# Tuning a helical minibinder against a bacterial DUF559 protein

The starting design is a 93-residue, five-helix minibinder that lies across a largely helical face of a bacterial DUF559 domain-containing protein. Helix 2 runs through the middle of the interface, with the other helices and loops making contacts around it.

Target sequence: MAKKKINNYLGRNFKKKREADKITKEHRSTLMSKIKSKDTRFEEDFIRELKKRTRRRFTKNVQLIKGKPDIVFERIKVCVFLDSDFWHGWQYPRWKHLLKNDFWREKIQKNRIRDRKTSAYLRRNGWTVLRIWEHSIKMNNSNQIKKILQLLQDEKD

Starting binder: MTVEEIIKEILSLADFEDEEANEFMGQILNSAMSPSKYVSEKEFKKLLKESGLSEKDKKNLLKAFRIKNKNLPKFKEFQKEPKDDEDYKKLEE

A model of the two together, with the target as the first chain:
Amino acid sequence: MAKKKINNYLGRNFKKKREADKITKEHRSTLMSKIKSKDTRFEEDFIRELKKRTRRRFTKNVQLIKGKPDIVFERIKVCVFLDSDFWHGWQYPRWKHLLKNDFWREKIQKNRIRDRKTSAYLRRNGWTVLRIWEHSIKMNNSNQIKKILQLLQDEKD
Amino acid sequence: MTVEEIIKEILSLADFEDEEANEFMGQILNSAMSPSKYVSEKEFKKLLKESGLSEKDKKNLLKAFRIKNKNLPKFKEFQKEPKDDEDYKKLEE
Repeated sequence: MAKKKINNYLGRNFKKKREADKITKEHRSTLMSKIKSKDTRFEEDFIRELKKRTRRRFTKNVQLIKGKPDIVFERIKVCVFLDSDFWHGWQYPRWKHLLKNDFWREKIQKNRIRDRKTSAYLRRNGWTVLRIWEHSIKMNNSNQIKKILQLLQDEKD
Repeated sequence: MTVEEIIKEILSLADFEDEEANEFMGQILNSAMSPSKYVSEKEFKKLLKESGLSEKDKKNLLKAFRIKNKNLPKFKEFQKEPKDDEDYKKLEE
């Protein structure tokens, strides 16, 4: 791990401090990823099971499509998003009052608005959009895969 | 103690000196809402040590982590309750 060297603050503190801040931010991003990684295994397991259950080609984590869908069947224009429960606000009306005027209320509301607008945009542009909650995958992975397979069966050659 | 009271207790610890601590707390809340132990407490302490957060913020994050883990069965019950997300539907319109 890149840590601030002792010599940095003695000679070039403004530049070195900014470089250390950049490294620290990247390190924090890595730490956050490690915290998430135990739960993102459900996504890896889901994708692995999906790959076993269909011969159709799909791409993971597509950056070039609006909203960056987790799974894309490009030829038949099917997008799948795997939404985390907290950050995308599953049952948000029930617990949003607990988040009074703080960091998460703003972030979650932004995510919910963006999710709706992105899904609407993709649908207007000919995409079939499926959004699946994290807990639904954890509770019954196979059932969620069956939903995708049904969409694939409805498609033409 | 209800799930809402537990969430409120966790959020009472979210008076952070470093704004970056909010993201750590968010992941704790996410692991409560989709119940999991996530990482072990030993691993979480190690991640906090490397975080560069203030001692106050690390202490509060660790407390929140422990409260979440103590209450995982209640969060699992929360997952089974019926849902109707009218706010989410309204945003689509």

All structures and binding effects here are computed, not measured. Each mutant is made from and compared with the baseline, the best design so far. Substituted residues are always the binder's, and their contact partners the target's.

## The loop after helix 2 and its neighbors

The first mutant changes phenylalanine 16 to tyrosine, serine 34 to arginine and glutamine 79 to methionine. Phe16 has no stable partner, loop residue Ser34 hydrogen-bonds to target Glu134, and Gln79 rests against Trp90 and His135. Predicted affinity falls sharply. No reliable binding pose emerges, so the cause stays open.

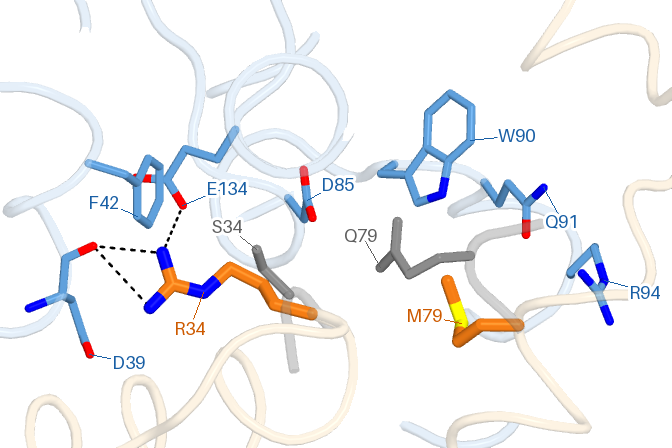
Serine 34 to arginine and glutamine 79 to methionine near target Asp85, Trp90 and Glu134, with old side chains gray, new ones orange and target residues blue. Each close-up shows one of several predicted models, with close polar atoms joined by dashes; the text follows the consensus of the predictions, so the two can differ.

Next come lysine 8 to leucine, asparagine 22 to phenylalanine and serine 34 to aspartate. Lys8 grazes target Leu98, Asn22 lies against Phe103 and Trp104, and Ser34 bonds to Glu134. The set is computed to be strongly unfavorable. Aspartate might repel Glu134, but there is no dependable pose to check.

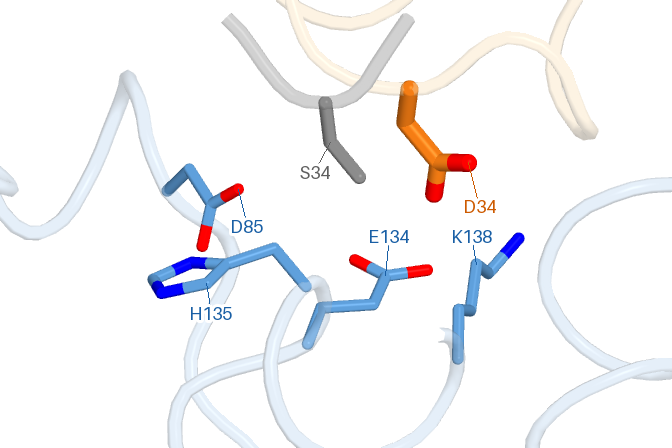
Serine 34 to aspartate beside target Asp85, Glu134, His135 and Lys138.

Another mutant combines leucine 29 to tyrosine, serine 34 to glutamate and glutamate 92 to serine. Leu29 contacts target Phe86 and Trp104, Ser34 meets Glu134, and Glu92 forms a salt bridge with Arg123. Predicted affinity is far lower. The binder's placement is again uncertain, leaving no contacts to interpret.

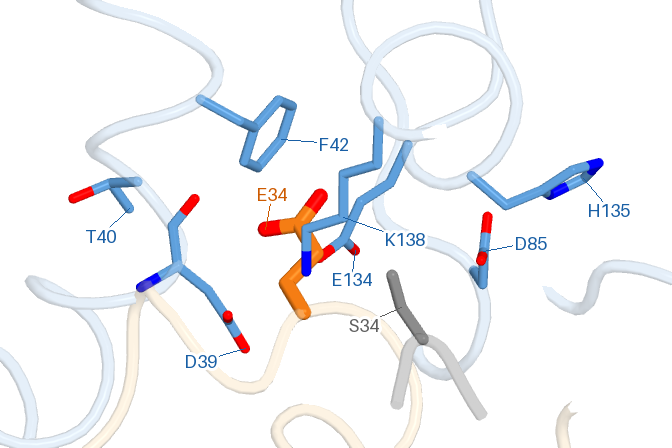
Serine 34 to glutamate, overlaid on the baseline pose near target Asp85, Glu134 and Lys138.

## Around target Trp90 and Arg112

Here the substitutions are phenylalanine 78 to tryptophan, lysine 83 to leucine and glutamate 92 to leucine. Phe78, in helix 4, touches target Trp90 and Arg94, Lys83 also meets Trp90, and Glu92 pairs with Arg123. Predicted affinity rises, and this becomes the baseline. Trp78 spans Trp90, Gln91 and Trp95, Leu83 stays on Trp90, and the Arg123 bridge disappears. The larger ring plausibly fills this aromatic patch better, though its effect is not isolated.

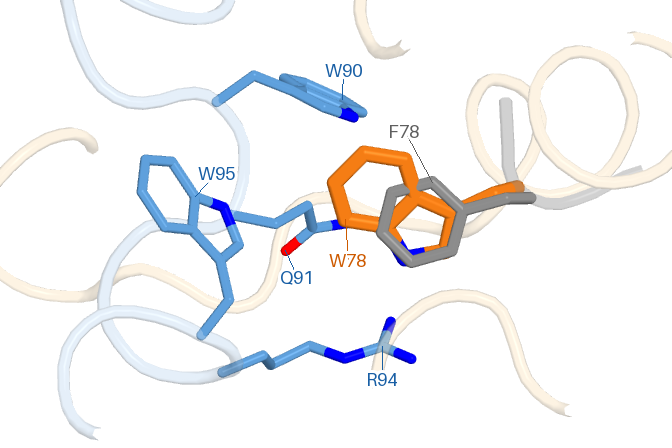
Phenylalanine 78 to tryptophan among target Trp90, Gln91, Arg94 and Trp95.

Leucine 29 to alanine follows, with leucine 53 to tyrosine and aspartate 85 to tyrosine. Leu29 sits on target Phe86, Leu53 brushes Arg28, and binder Asp85 touches Pro93 and pairs with Arg112. Predicted affinity falls steeply. The binder shifts, with Ala29 still on Phe86 and Tyr53 against Arg28, but Tyr85 has no lasting partner. Losing the salt bridge may contribute.

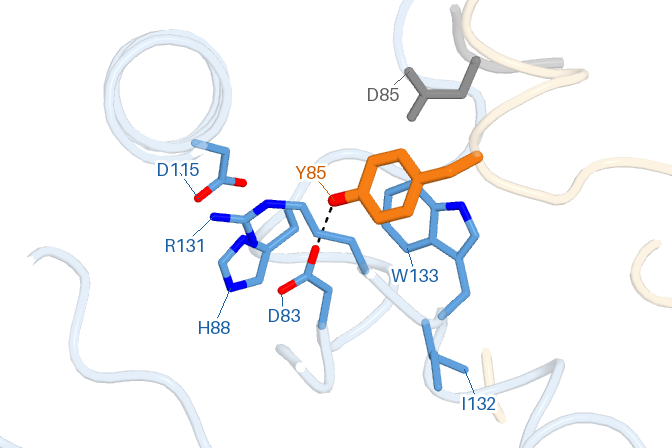
Aspartate 85 to tyrosine near target Asp115, Arg131 and Trp133, with the baseline binder overlaid on the mutant's pose.

## The central loop and helices 1 to 3

Now leucine 11 to valine accompanies serine 34 to histidine. Leu11, in helix 1, contacts target Leu98, Leu99 and Trp104, while Ser34 touches Asp85 and hydrogen-bonds to Glu134 and Lys138. The pair is computed to be strongly unfavorable. His34 still bonds to both partners, but the shorter Val11 misses Leu98. Thinner hydrophobic packing or extra bulk in the loop could be responsible.

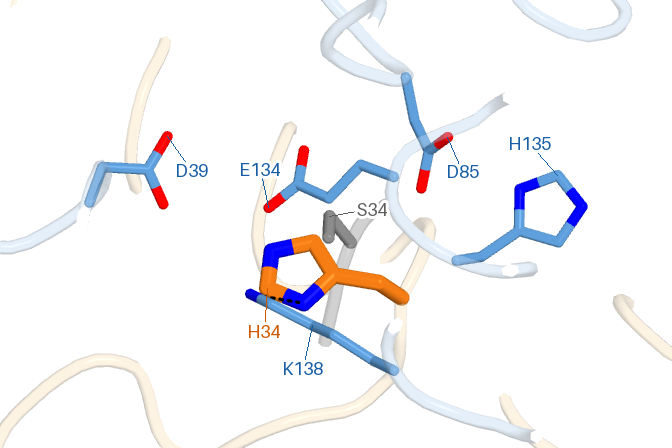
Serine 34 to histidine beside target Asp85, Glu134, His135 and Lys138.

The next mutant takes glutamate 43 to aspartate and serine 54 to alanine. Glu43, in helix 3, pairs with target Lys38, and Ser54 has no regular contact. Predicted affinity is essentially unchanged, so the baseline stays. Asp43 keeps the salt bridge, suggesting that either acid can reach.

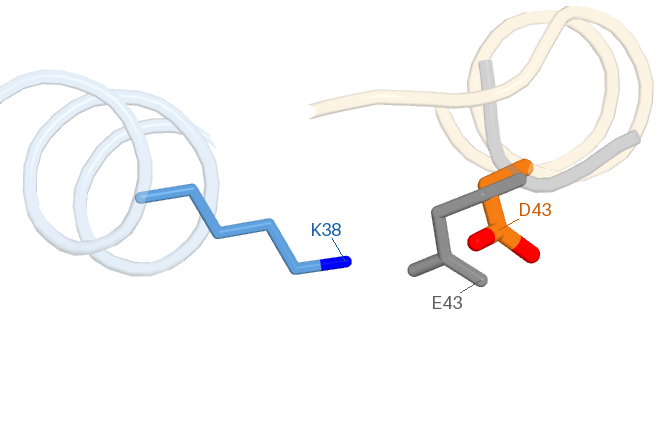
Glutamate 43 to aspartate opposite target Lys38.

In helix 2, glutamate 20 to phenylalanine joins glutamine 27 to glutamate. Glu20 lies against target Arg28, and Gln27 against Ile35. This is computed to be favorable, and both substitutions carry forward. Phe20 covers Met32 as well as Arg28, while Glu27 adds contact with Lys36 and a hydrogen bond to Trp87. Burying methionine under a ring could help, as could giving the indole NH a charged acceptor.

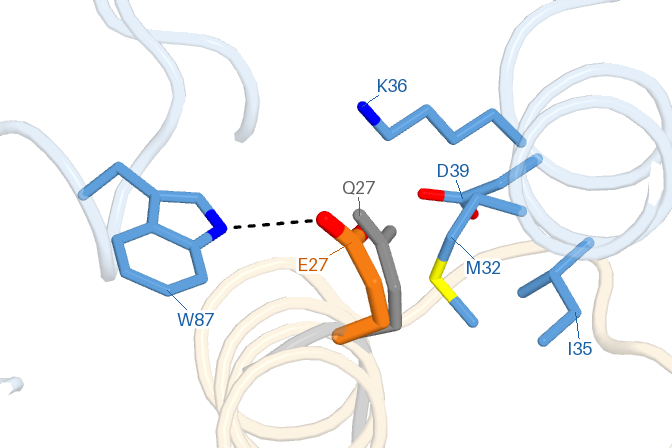
Glutamine 27 to glutamate near target Ile35, Lys36 and Trp87.

Then come glutamate 27 to glutamine, serine 34 to glycine and lysine 80 to aspartate. Glu27 holds the contacts just described, Ser34 bonds to target Lys138, and Lys80 leans on Met139. Predicted affinity is much lower. Gln27 retains only Ile35, while Gly34 and Asp80 merely skim the target, so any of these losses could matter.

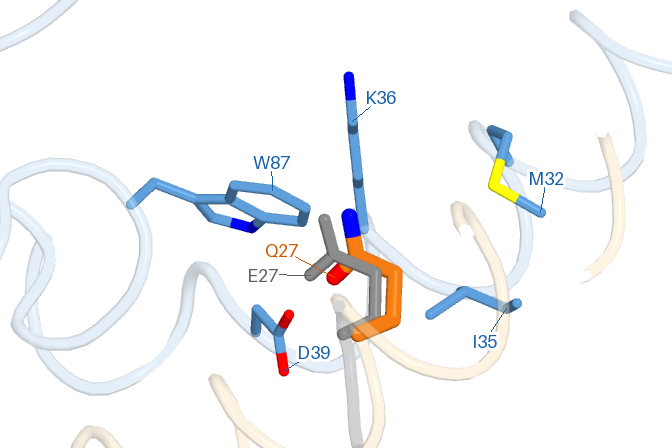
Glutamate 27 to glutamine near target Ile35, Lys36 and Trp87.

## Target Phe103, Trp104 and nearby charges

This mutant changes asparagine 22 to leucine, lysine 59 to glutamate and aspartate 84 to phenylalanine. Asn22 hydrogen-bonds to target Asn101 and touches Phe103 and Trp104, Lys59 has no stable partner, and Asp84 makes a backbone hydrogen bond with Gln91. Predicted affinity is higher, giving a new baseline. Leu22 nestles against the same residues, with a backbone bond to Trp104. Phe84 keeps the Gln91 bond and adds packing against Pro93 and Arg94. Nonpolar burial at either site is a reasonable explanation.

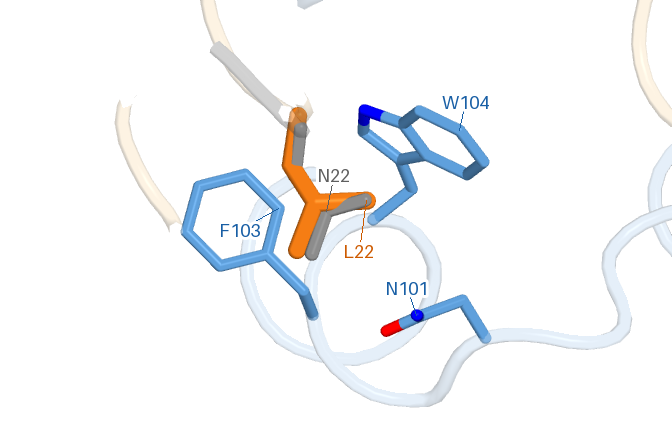
Asparagine 22 to leucine beside target Asn101, Phe103 and Trp104.

Next are glutamate 23 to arginine, glutamate 43 to isoleucine and leucine 47 to histidine. The glutamates pair with target Lys107 and Lys38 respectively, and Leu47 contacts Lys34, Ile35 and Lys38. Predicted affinity falls sharply. No trustworthy pose results, although removing acids and adding positive charge probably suits this lysine-rich surface poorly.

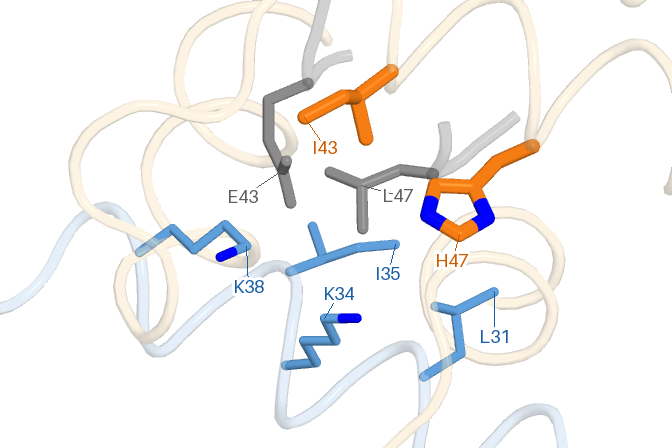
Leucine 47 to histidine and glutamate 43 to isoleucine, overlaid on the baseline pose near target Lys34, Ile35 and Lys38.

Glutamate 19 to valine comes with methionine 25 to glutamine and aspartate 87 to glutamine. Glu19 touches target Phe103, Met25 rests on Trp104, and Asp87 grazes Arg112. The combination is computed to be unfavorable. Val19 loses Phe103, and Gln87 remains peripheral. Gln25 gains a hydrogen bond to Trp104, but binder Leu11 and Ala14 leave that ring, suggesting that the bond does not repay the lost packing.

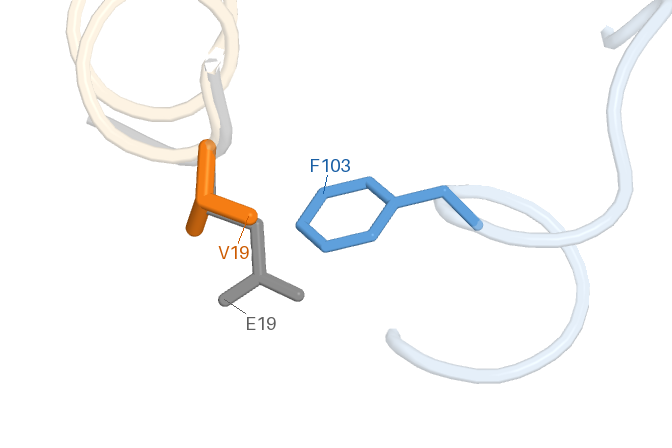
Glutamate 19 to valine near target Phe103.

## Helix 2 and the binder's C-terminal contacts

Consider aspartate 18 to asparagine, glutamate 27 to lysine and aspartate 85 to glutamate. Asp18 pairs with target Arg28, Glu27 bonds to Trp87 beside Lys36, and binder Asp85 pairs with Arg112. Predicted affinity is far lower. Both salt bridges vanish, and Lys27 keeps only Ile35. Lysine may be repelled by Lys36, and position 85 seems sensitive to length as well as charge.

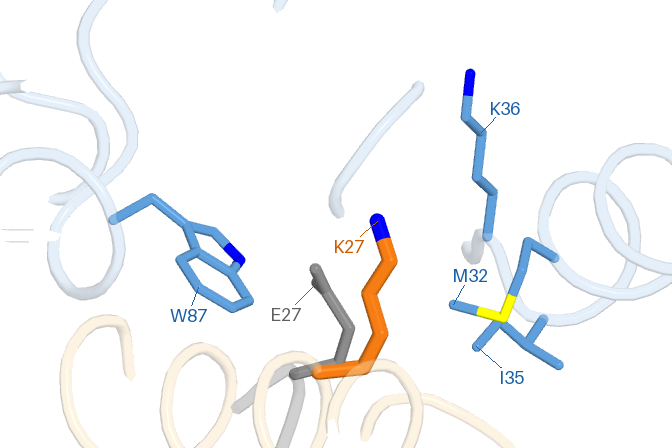
Glutamate 27 to lysine near target Ile35, Lys36 and Trp87.

Another set is phenylalanine 20 to tyrosine, aspartate 85 to phenylalanine and leucine 91 to lysine. Phe20 covers target Arg28, Leu31 and Met32, binder Asp85 holds Arg112, and Leu91 lies against Asp115 and Arg116. This is computed to be strongly unfavorable. Tyr20 bonds to the Arg28 backbone but loses Leu31, while Phe85 and Lys91 disengage. Binder Trp78 also leaves Trp90, hinting at a loosened C-terminal region.

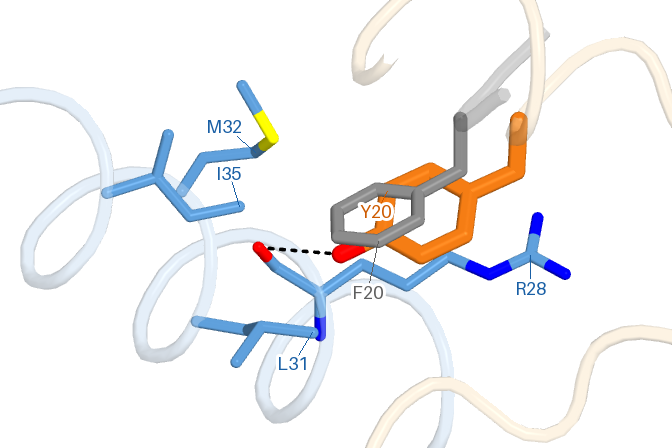
Phenylalanine 20 to tyrosine among target Arg28, Leu31, Met32 and Ile35.

Glutamine 79 to histidine is combined with phenylalanine 84 to glycine and tyrosine 88 to lysine. Gln79 hydrogen-bonds to target Trp90 and His135, Phe84 covers Pro93 and Arg94, and Tyr88 bonds to Trp133. Predicted affinity is about the same, and the baseline stands. His79 preserves the packing and the His135 bond, while Gly84 and Lys88 lose their partners. Either those contacts are dispensable or other changes compensate.

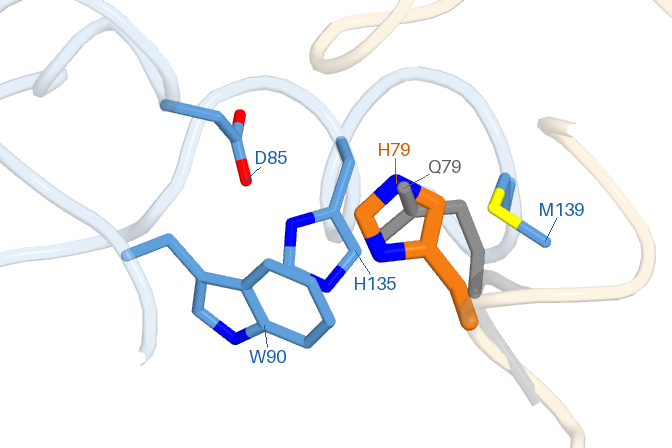
Glutamine 79 to histidine near target Trp90, His135 and Met139.

## What this target wants

The best design carries Phe20, Leu22, Glu27, Glu59, Trp78, Leu83, Phe84 and Leu92, and its predicted affinity is far higher than the starting design's, with a confidently modelled interface.

Final binder: MTVEEIIKEILSLADFEDEFALEFMGEILNSAMSPSKYVSEKEFKKLLKESGLSEKDKENLLKAFRIKNKNLPKFKEWQKEPLFDEDYKKLLE

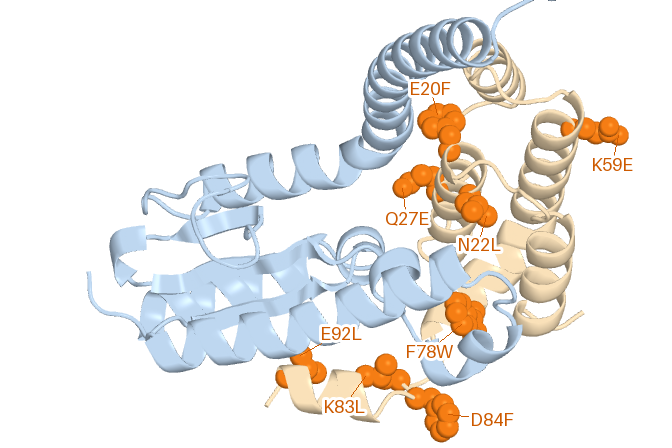
The final complex, with the target pale blue, the binder pale orange and side chains that differ from the start as orange spheres.

The predictions favor nonpolar binder residues at 11, 22 and 25 around target Trp104, phenylalanine at 20 against Met32, and tryptophan at 78 against Trp90 and Trp95. They also favor acids facing the target's basic residues, notably glutamate at 27 beside Lys36 and Trp87, aspartate at 85 opposite Arg112, and probably acids at 18, 23 and 43. Binder positions 84, 88 and 92 look more forgiving.

The computed outcomes argue for keeping binder Ser34, perhaps because its site needs a small side chain that can hydrogen-bond. They argue against replacing binder Asp85, shortening Leu11, or putting positive charge at 23, 27 or 91. Since every mutant combines substitutions, each of these preferences remains an inference.